# Substitutions in a nanobody against a Rho-binding antiterminator

The target is the Rho-binding antiterminator from Piscirickettsiaceae.

Target sequence: MPIACDLYSQLELAAMRGQTVELYANNDLRYRGPISTLATEKGKEYLVTPEQQKIPLEEIDRIETLN

Starting nanobody, numbered sequentially along the chain: QVQLQESGGGLEQAGDSLRLSCAASGLTFSTGAAGWFRQAPGKEREFVAYISDDGGTTYYTNSVKGRFTISRDNAKNTVYLQMNSLKPEDTAVYYCARKGYEYSGDDSRLTIYWGQGTQVTVSS

Backbone model:
């Protein structure tokens, strides 16, 4: 499932603010950490970490931002 | 190269209004999300306001809710911050930030563009 547009907007804001995020799919934590950037590759959306790992945003249904 | 130019800053008295503008130059048209941030001397840059690419979603930091309004004119590639009921604690350099995407074929990566800032000073 693609990430919802409003959740994606929250990720964009978190990236602009330099925040650490948690990404959840069905209450399963899929990523906790900073955002280097957001990317689309072959029609799929990813969060890119500072280590250049690509975390799929497919199926993400909740995010949390950490101060 | 993409450049953002803030304008509209100045010296105001408490209770006054001021409108900041952020025009992009050198940018192929983009409807990317935008925001305003501010930095007072000796403090970290803080978030003020955000607007989504189509203008349908906005967020504000609590200290400016009800006083500041972010808006956009996509035909002019310009983003605005209307600042009403100014307080001395609003004194800061205000920075515009624009989300953009750099494309390689069908792939893209988010890039954040920042302006050089415009000073807003509010005296009591």
């Amino acid at each position: 499932m693609p990430i919802a547009c409003d959740l994606y907007s929250q990720l964009e804001l978190a990236a602009m603010r330099g925040q650490t995020v948690e990404l959840y799919a069905n209450n399963d934590l899929r990523y906790r950490g900073p955002i280097s950037t957001l990317a689309t590759e072959k029609g799929k959306e990813y969060l890119v970490t500072p280590e250049q790992q690509k975390i799929p945003l497919e199926e993400i249904d909740r995010i949390e931002t950490l101060n | 190269q993409v450049q953002l130019q803030e304008s509209g800053g100045g010296l105001e008295q408490a209770g006054d209004s001021l409108r900041l503008s952020c025009a992009a130059s050198g940018l192929t048209f983009s409807t990317g999300a935008a925001g305003w941030f501010r930095q007072a001397p000796g403090k970290e840059r803080e978030f003020v306001a955000y607007i989504s690419d189509d203008g349908g979603t906005t967020y504000y930091t609590n200290s400016v809710k009800g006083r500041f309004t972010i808006s956009r004119d996509n035909a002019k590639n310009t983003v605005y911050l209307q600042m009403n009921s100014l307080k001395p604690e609003d004194t800061a350099v205000y920075y515009c930030a624009r989300k953009g995407y750099e494309y390689s074929g069908d792939d893209s990566r988010l890039t954040i563009y920042w302006g050089q800032g415009t000073q807003v000073t509010v005296s009591s």

All structures and binding outcomes here are computed, not measured.

## Design 1: Y59R + L110F

The nanobody's Tyr59, in CDR2, grazes target Asp6 and Gln10, while its CDR3 Leu110 pairs backbones with target Leu38. The variant ranks worse than the starting design, our reference. Arg59 gains a salt bridge to target Asp6, but Phe110 loses the backbone pairing, which may outweigh that gain.

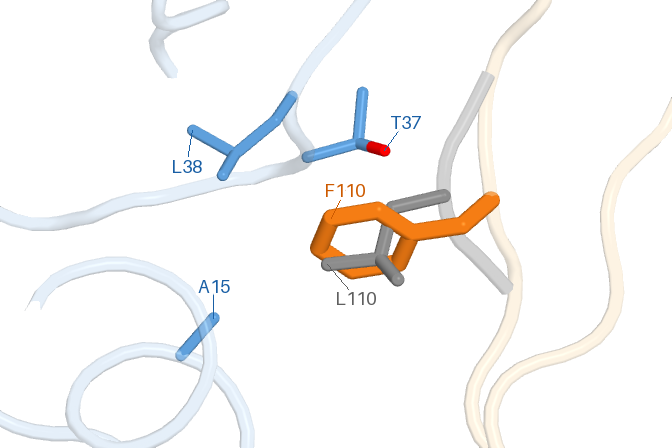
L110F, with the old side chain in gray, the new in orange, and target Ala15, Thr37 and Leu38 in blue. Throughout, dashed lines are the polar contacts of just the one model drawn; a bond that most other predictions lack is treated as absent in the text.

## Design 2: Y50N + Y101W

Tyr50 in CDR2 hydrogen-bonds to Glu12 and covers Leu13 and Met16 on the target helix; Tyr101 in CDR3 bonds to target Tyr8 and Glu12. This pair comes out behind in the prediction. No reliable pose emerges, so contacts cannot explain why.

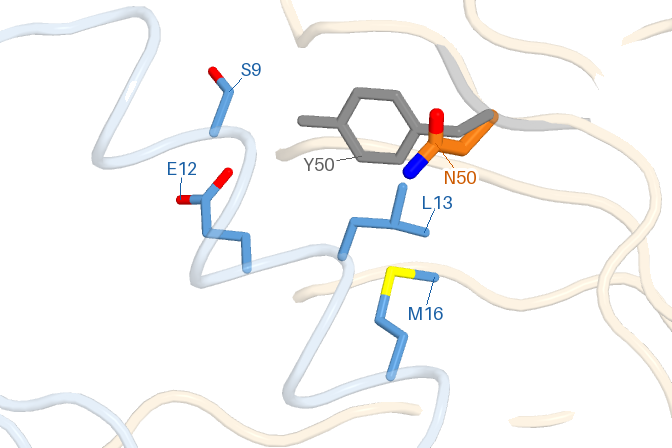
Y50N laid onto the reference pose, beside target Ser9, Glu12, Leu13 and Met16.

## Design 3: S108T + R109K

In CDR3, Ser108 pairs backbones with Thr40 on a target strand, and Arg109 brushes that strand. The design is inferior by the score. Its placement is uncertain, leaving the cause open.

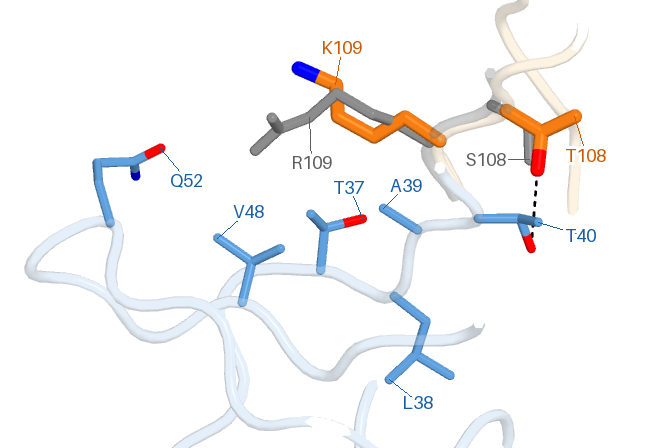
S108T + R109K near target Thr37 to Thr40, Val48 and Gln52.

## Design 4: S108V + I112L

Ser108 holds the backbone of target Thr40, and Ile112, further along CDR3, rests on target Met16. The variant ranks far worse and has no dependable pose. Both threonine and valine branch close to the backbone, which might disturb the loop at 108, but neither is tested alone.

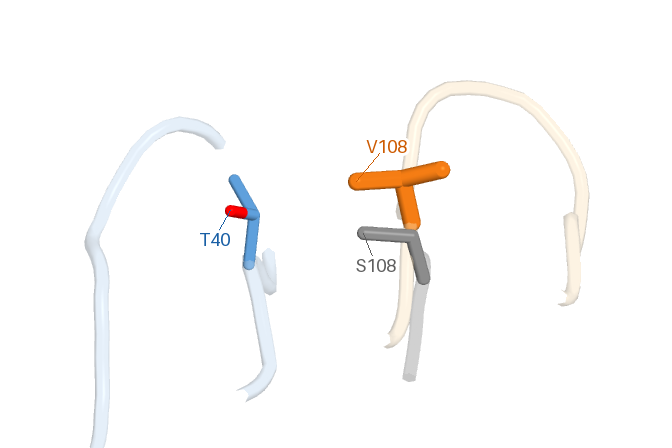
S108V beside target Thr40.

## Design 5: Y50N + Y101R

Both nanobody tyrosines hydrogen-bond to target Glu12, and Tyr101 also to target Tyr8. The design comes out ahead in the prediction and becomes the reference.

Asn50 bonds to the backbone of target Leu13, although framework Phe37 loses its packing on the helix. Arg101 forms a salt bridge with target Glu12 and hydrogen-bonds to target Tyr8 and the Leu38 backbone. Design 2 also carries Asn50, so arginine is favored over tryptophan at 101, plausibly because it complements the glutamate's charge.

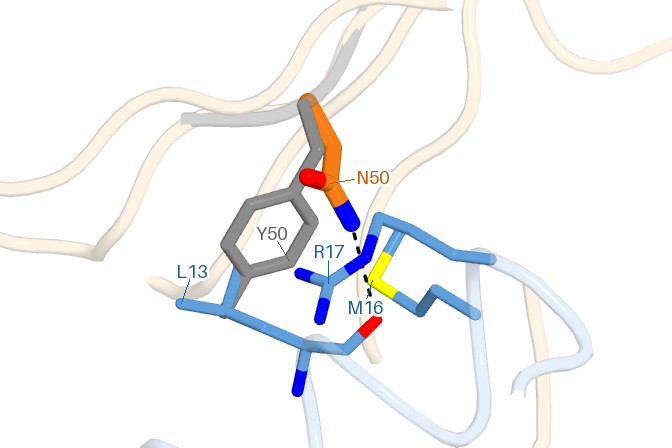
Y50N, with the old binder laid onto the new pose, near target Leu13, Met16 and Arg17.

## Design 6: N50Y + I112L

Asn50 lies against target Leu13 and Arg17, and Ile112 against target Met16. This combination is superior by the score, and both substitutions join Arg101 in the reference.

The restored Tyr50 hydrogen-bonds to target Ser9 and Glu12 and spreads over Leu13 and Met16. Framework Phe37 and Phe47 regain helix contacts, and Leu112 keeps target Met16, though the nanobody's Lys99 loses its salt bridge to target Glu12. Fuller burial of the helix probably helps, but the two substitutions' shares cannot be separated.

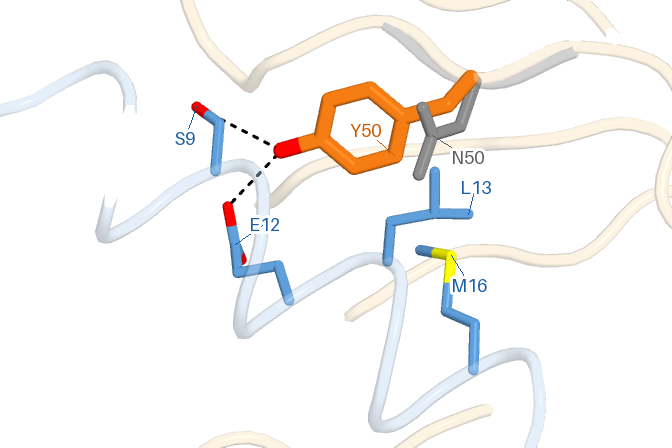
N50Y, with the old binder laid onto the new pose, against target Ser9, Glu12, Leu13 and Met16.

## Design 7: Y50K + D107N

Tyr50 covers the target helix, while Asp107 in CDR3 bonds to the backbone of target Lys42 and sits near the like-charged Glu41. The result is far inferior by the score, with no trustworthy pose. Trading a ring for a charge over hydrophobic residues may cost more than relieving the repulsion returns.

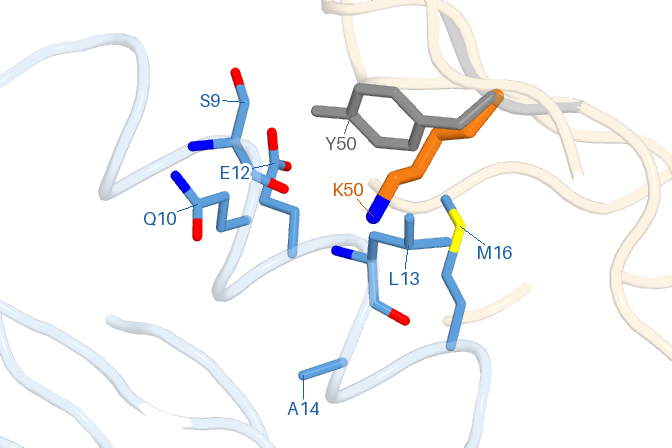
Y50K laid onto the reference pose, near target Ser9, Glu12, Leu13 and Met16.

## Design 8: S52T + R109K

Ser52 in CDR2 just reaches target Ser9; Arg109 now lies on target Ala39 and Val48 and hydrogen-bonds to Gln52. The pair falls far behind in the prediction. Lysine may be unable to reproduce arginine's reach and bonding, though without a reliable pose that is conjecture.

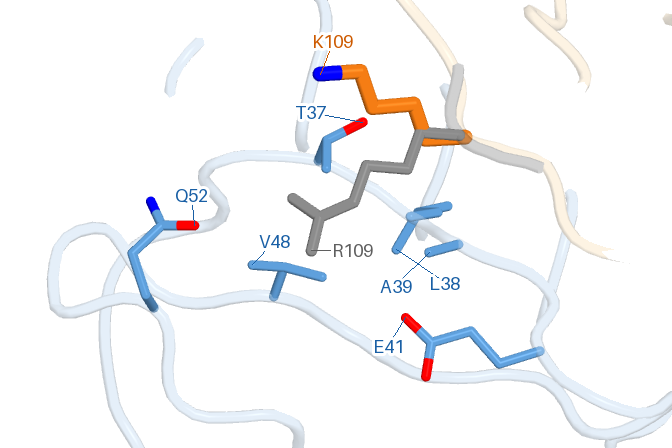
R109K among target residues including Ala39, Glu41, Val48 and Gln52.

## Design 9: S108M + L110N

Ser108 and Leu110 pair with the target strand, and the leucine side chain meets target Leu38. This variant ranks worse. The backbone bonds survive and Met108 adds contact with target Thr40, but Asn110 gives up the Leu38 packing, suggesting that hydrophobic contact matters here too.

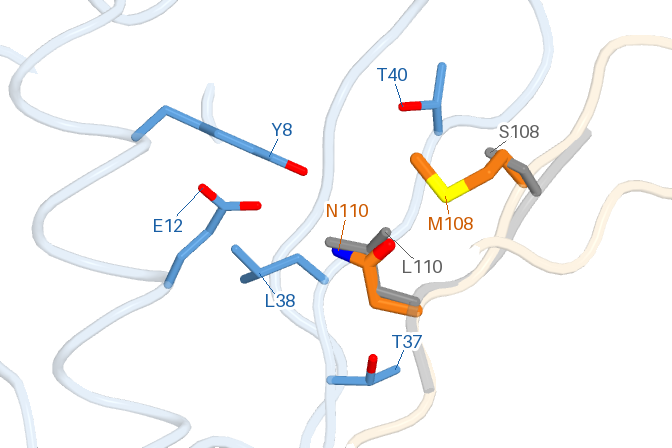
S108M + L110N near target Thr37, Leu38 and Thr40.

## Design 10: Y59L + L110Y

Tyr59 now bonds to the backbone of target Asp6 and lies along Ser9, Gln10 and Leu13; Leu110 pairs with target Leu38. By the score, the design is inferior. Leu59 retains only target Leu13, and Tyr110 loses the backbone pairing. Either loss could be responsible.

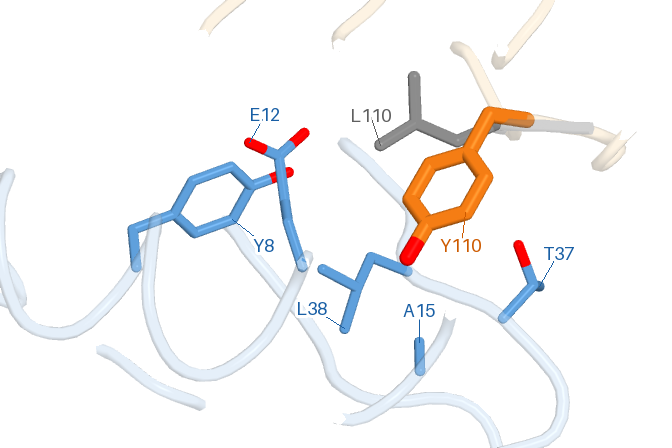
L110Y near target Tyr8, Glu12, Ala15, Thr37 and Leu38.

## Design 11: T57Q + Y59S

Thr57 in CDR2 touches target Ser9, beside Tyr59 on the same stretch of helix. The variant ranks far worse and cannot be placed with confidence. Serine is presumably too small to replace the tyrosine's packing, although Gln57 may contribute.

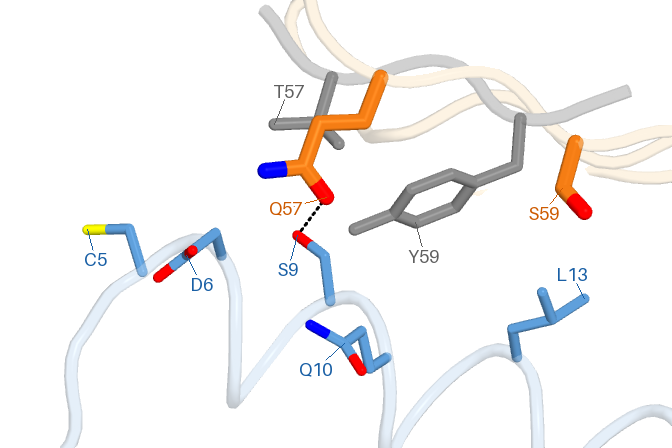
T57Q + Y59S beside target Cys5, Asp6, Ser9, Gln10 and Leu13.

## Design 12: T57I + K99Q

Thr57 contacts target Ser9, and Lys99 in CDR3 leans on target Met16. The design ranks better, and both substitutions enter the reference.

Ile57 extends its packing to target Cys5, while Gln99 meets both Glu12 and Met16 of the target. The gain may come from added hydrophobic surface, from removing a charge that has lost its salt bridge and sits beside methionine, or from both.

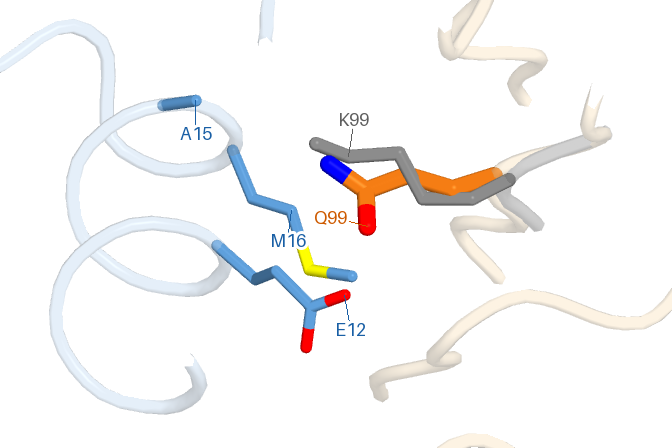
K99Q beside target Glu12, Ala15 and Met16.

## Design 13: D107S + L110P

Asp107 bonds to the backbone of target Lys42, and Leu110 to that of target Leu38. The pair comes out behind in the prediction. Both bonds disappear, the latter as expected for proline, which has no amide hydrogen. A new salt bridge from Arg109 to target Glu41 apparently does not compensate.

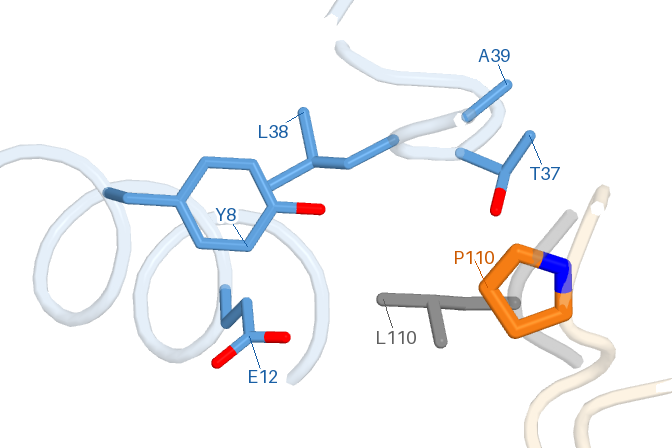
L110P near target Thr37, Leu38 and Ala39.

## Design 14: Y50F + I57R

Tyr50 hydrogen-bonds to target Ser9 and Glu12, and Ile57 touches target Cys5 and Ser9. The variant ranks about level, so the reference stays. Phe50 keeps the packing without the hydrogen bonds, and Arg57 shifts to target Asp6. The ring seems to matter more than its hydroxyl, though new hydrogen bonds from the nanobody's Gln99 and Arg101 could mask a cost.

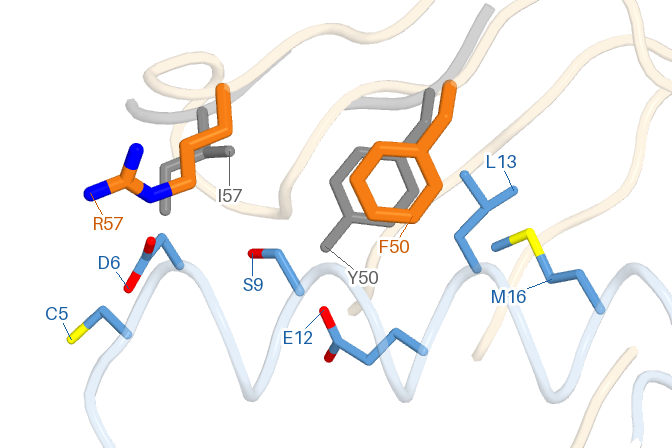
Y50F + I57R along target Cys5, Asp6, Ser9, Glu12, Leu13 and Met16.

## Design 15: Y50E + L110F

Tyr50 spans the target helix from Ser9 to Met16, and Leu110 sits on target Leu38. This design lands far behind in the prediction. Glu50 forms a salt bridge with target Arg17 but leaves Ser9 and Glu12, and both framework phenylalanines lose helix contacts. Phe110 keeps its backbone bonds, so the disturbed helix packing is the likelier cause.

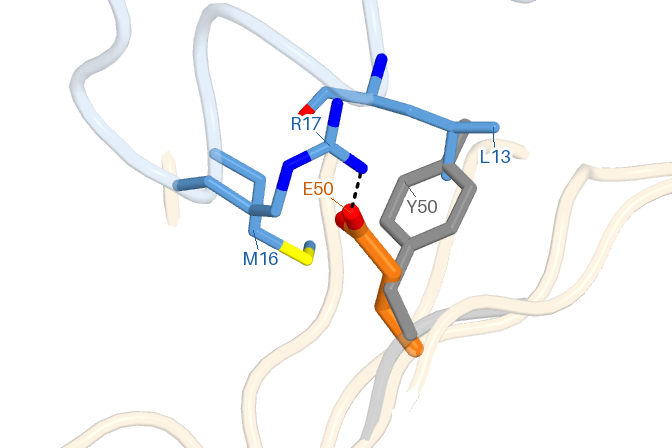
Y50E, with the old binder laid onto the new pose, near target Leu13, Met16 and Arg17.

## Design 16: G35V + S108Q

Gly35 in CDR1 is in marginal contact with target Met16, and Ser108 pairs with target Thr40. The variant is far inferior by the score. Gln108 preserves the pairing, but Val35 now meets Met16 while the nanobody's Tyr50 loses it, suggesting that valine crowds out the ring.

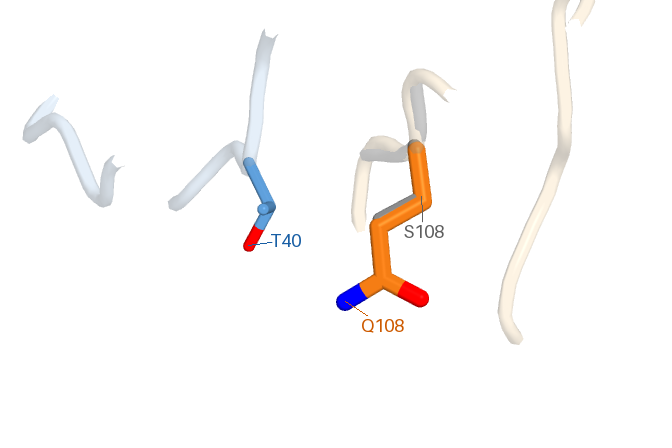
S108Q beside target Thr40.

## Design 17: A33V + L110Y

Ala33 in CDR1 skims target Glu12 and Met16, while Leu110 pairs with target Leu38. The design ranks far worse. Val33 presses on target Glu12, Tyr110 again loses the pairing, and nanobody residues 50, 57 and 59 shed helix contacts. The extra bulk may displace the binder.

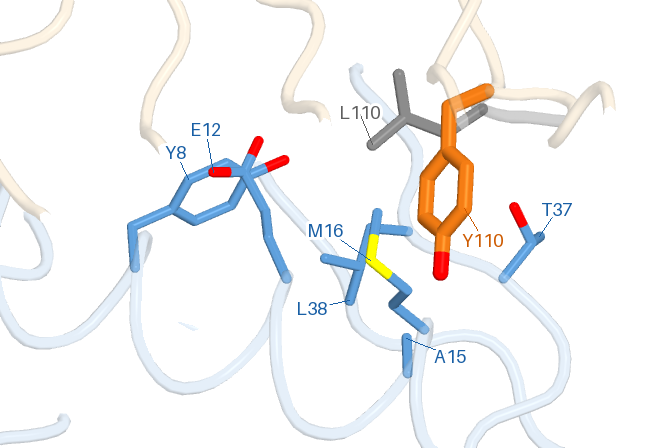
L110Y among target Tyr8, Glu12, Ala15, Met16, Thr37 and Leu38.

## What the predictions favor

Design 12 is the best overall. It carries T57I + K99Q + Y101R + I112L, ranks far better than the start, and has a confidently predicted interface.

Final sequence: QVQLQESGGGLEQAGDSLRLSCAASGLTFSTGAAGWFRQAPGKEREFVAYISDDGGITYYTNSVKGRFTISRDNAKNTVYLQMNSLKPEDTAVYYCARQGREYSGDDSRLTLYWGQGTQVTVSS

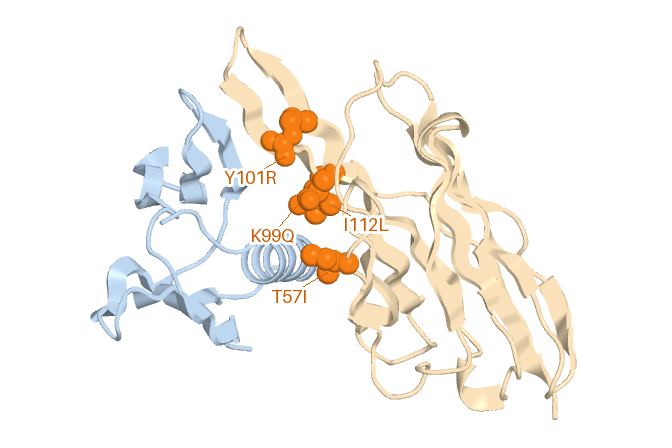
The final complex, with the target pale blue, the nanobody pale orange and the side chains that differ from the start as orange spheres.

On the target helix, the predictions favor aromatic and hydrophobic cover around Leu13 and Met16, supplied by the nanobody's Phe37, Phe47, Tyr50, Tyr59 and Leu112. Phenylalanine appears tolerable at 50, and Ile57 and neutral Gln99 are favored as a pair. Arginine is preferred to tryptophan at 101, although it is not a main contact in the final model.

Along the target strand, they favor backbone pairing through the nanobody's Ser108 and Leu110, with leucine adding hydrophobic packing. Its Asp107 and Arg109 reach target Lys42 and Gln52, respectively.

Because substitutions come in pairs, what to avoid is an inference: a charge at nanobody position 50, added bulk at 33 or 35, loss of the ring at 59, and replacements across 107 to 110. In these models, a new salt bridge does not rescue a design that loses strand pairing or puts glutamate in place of the ring at 50.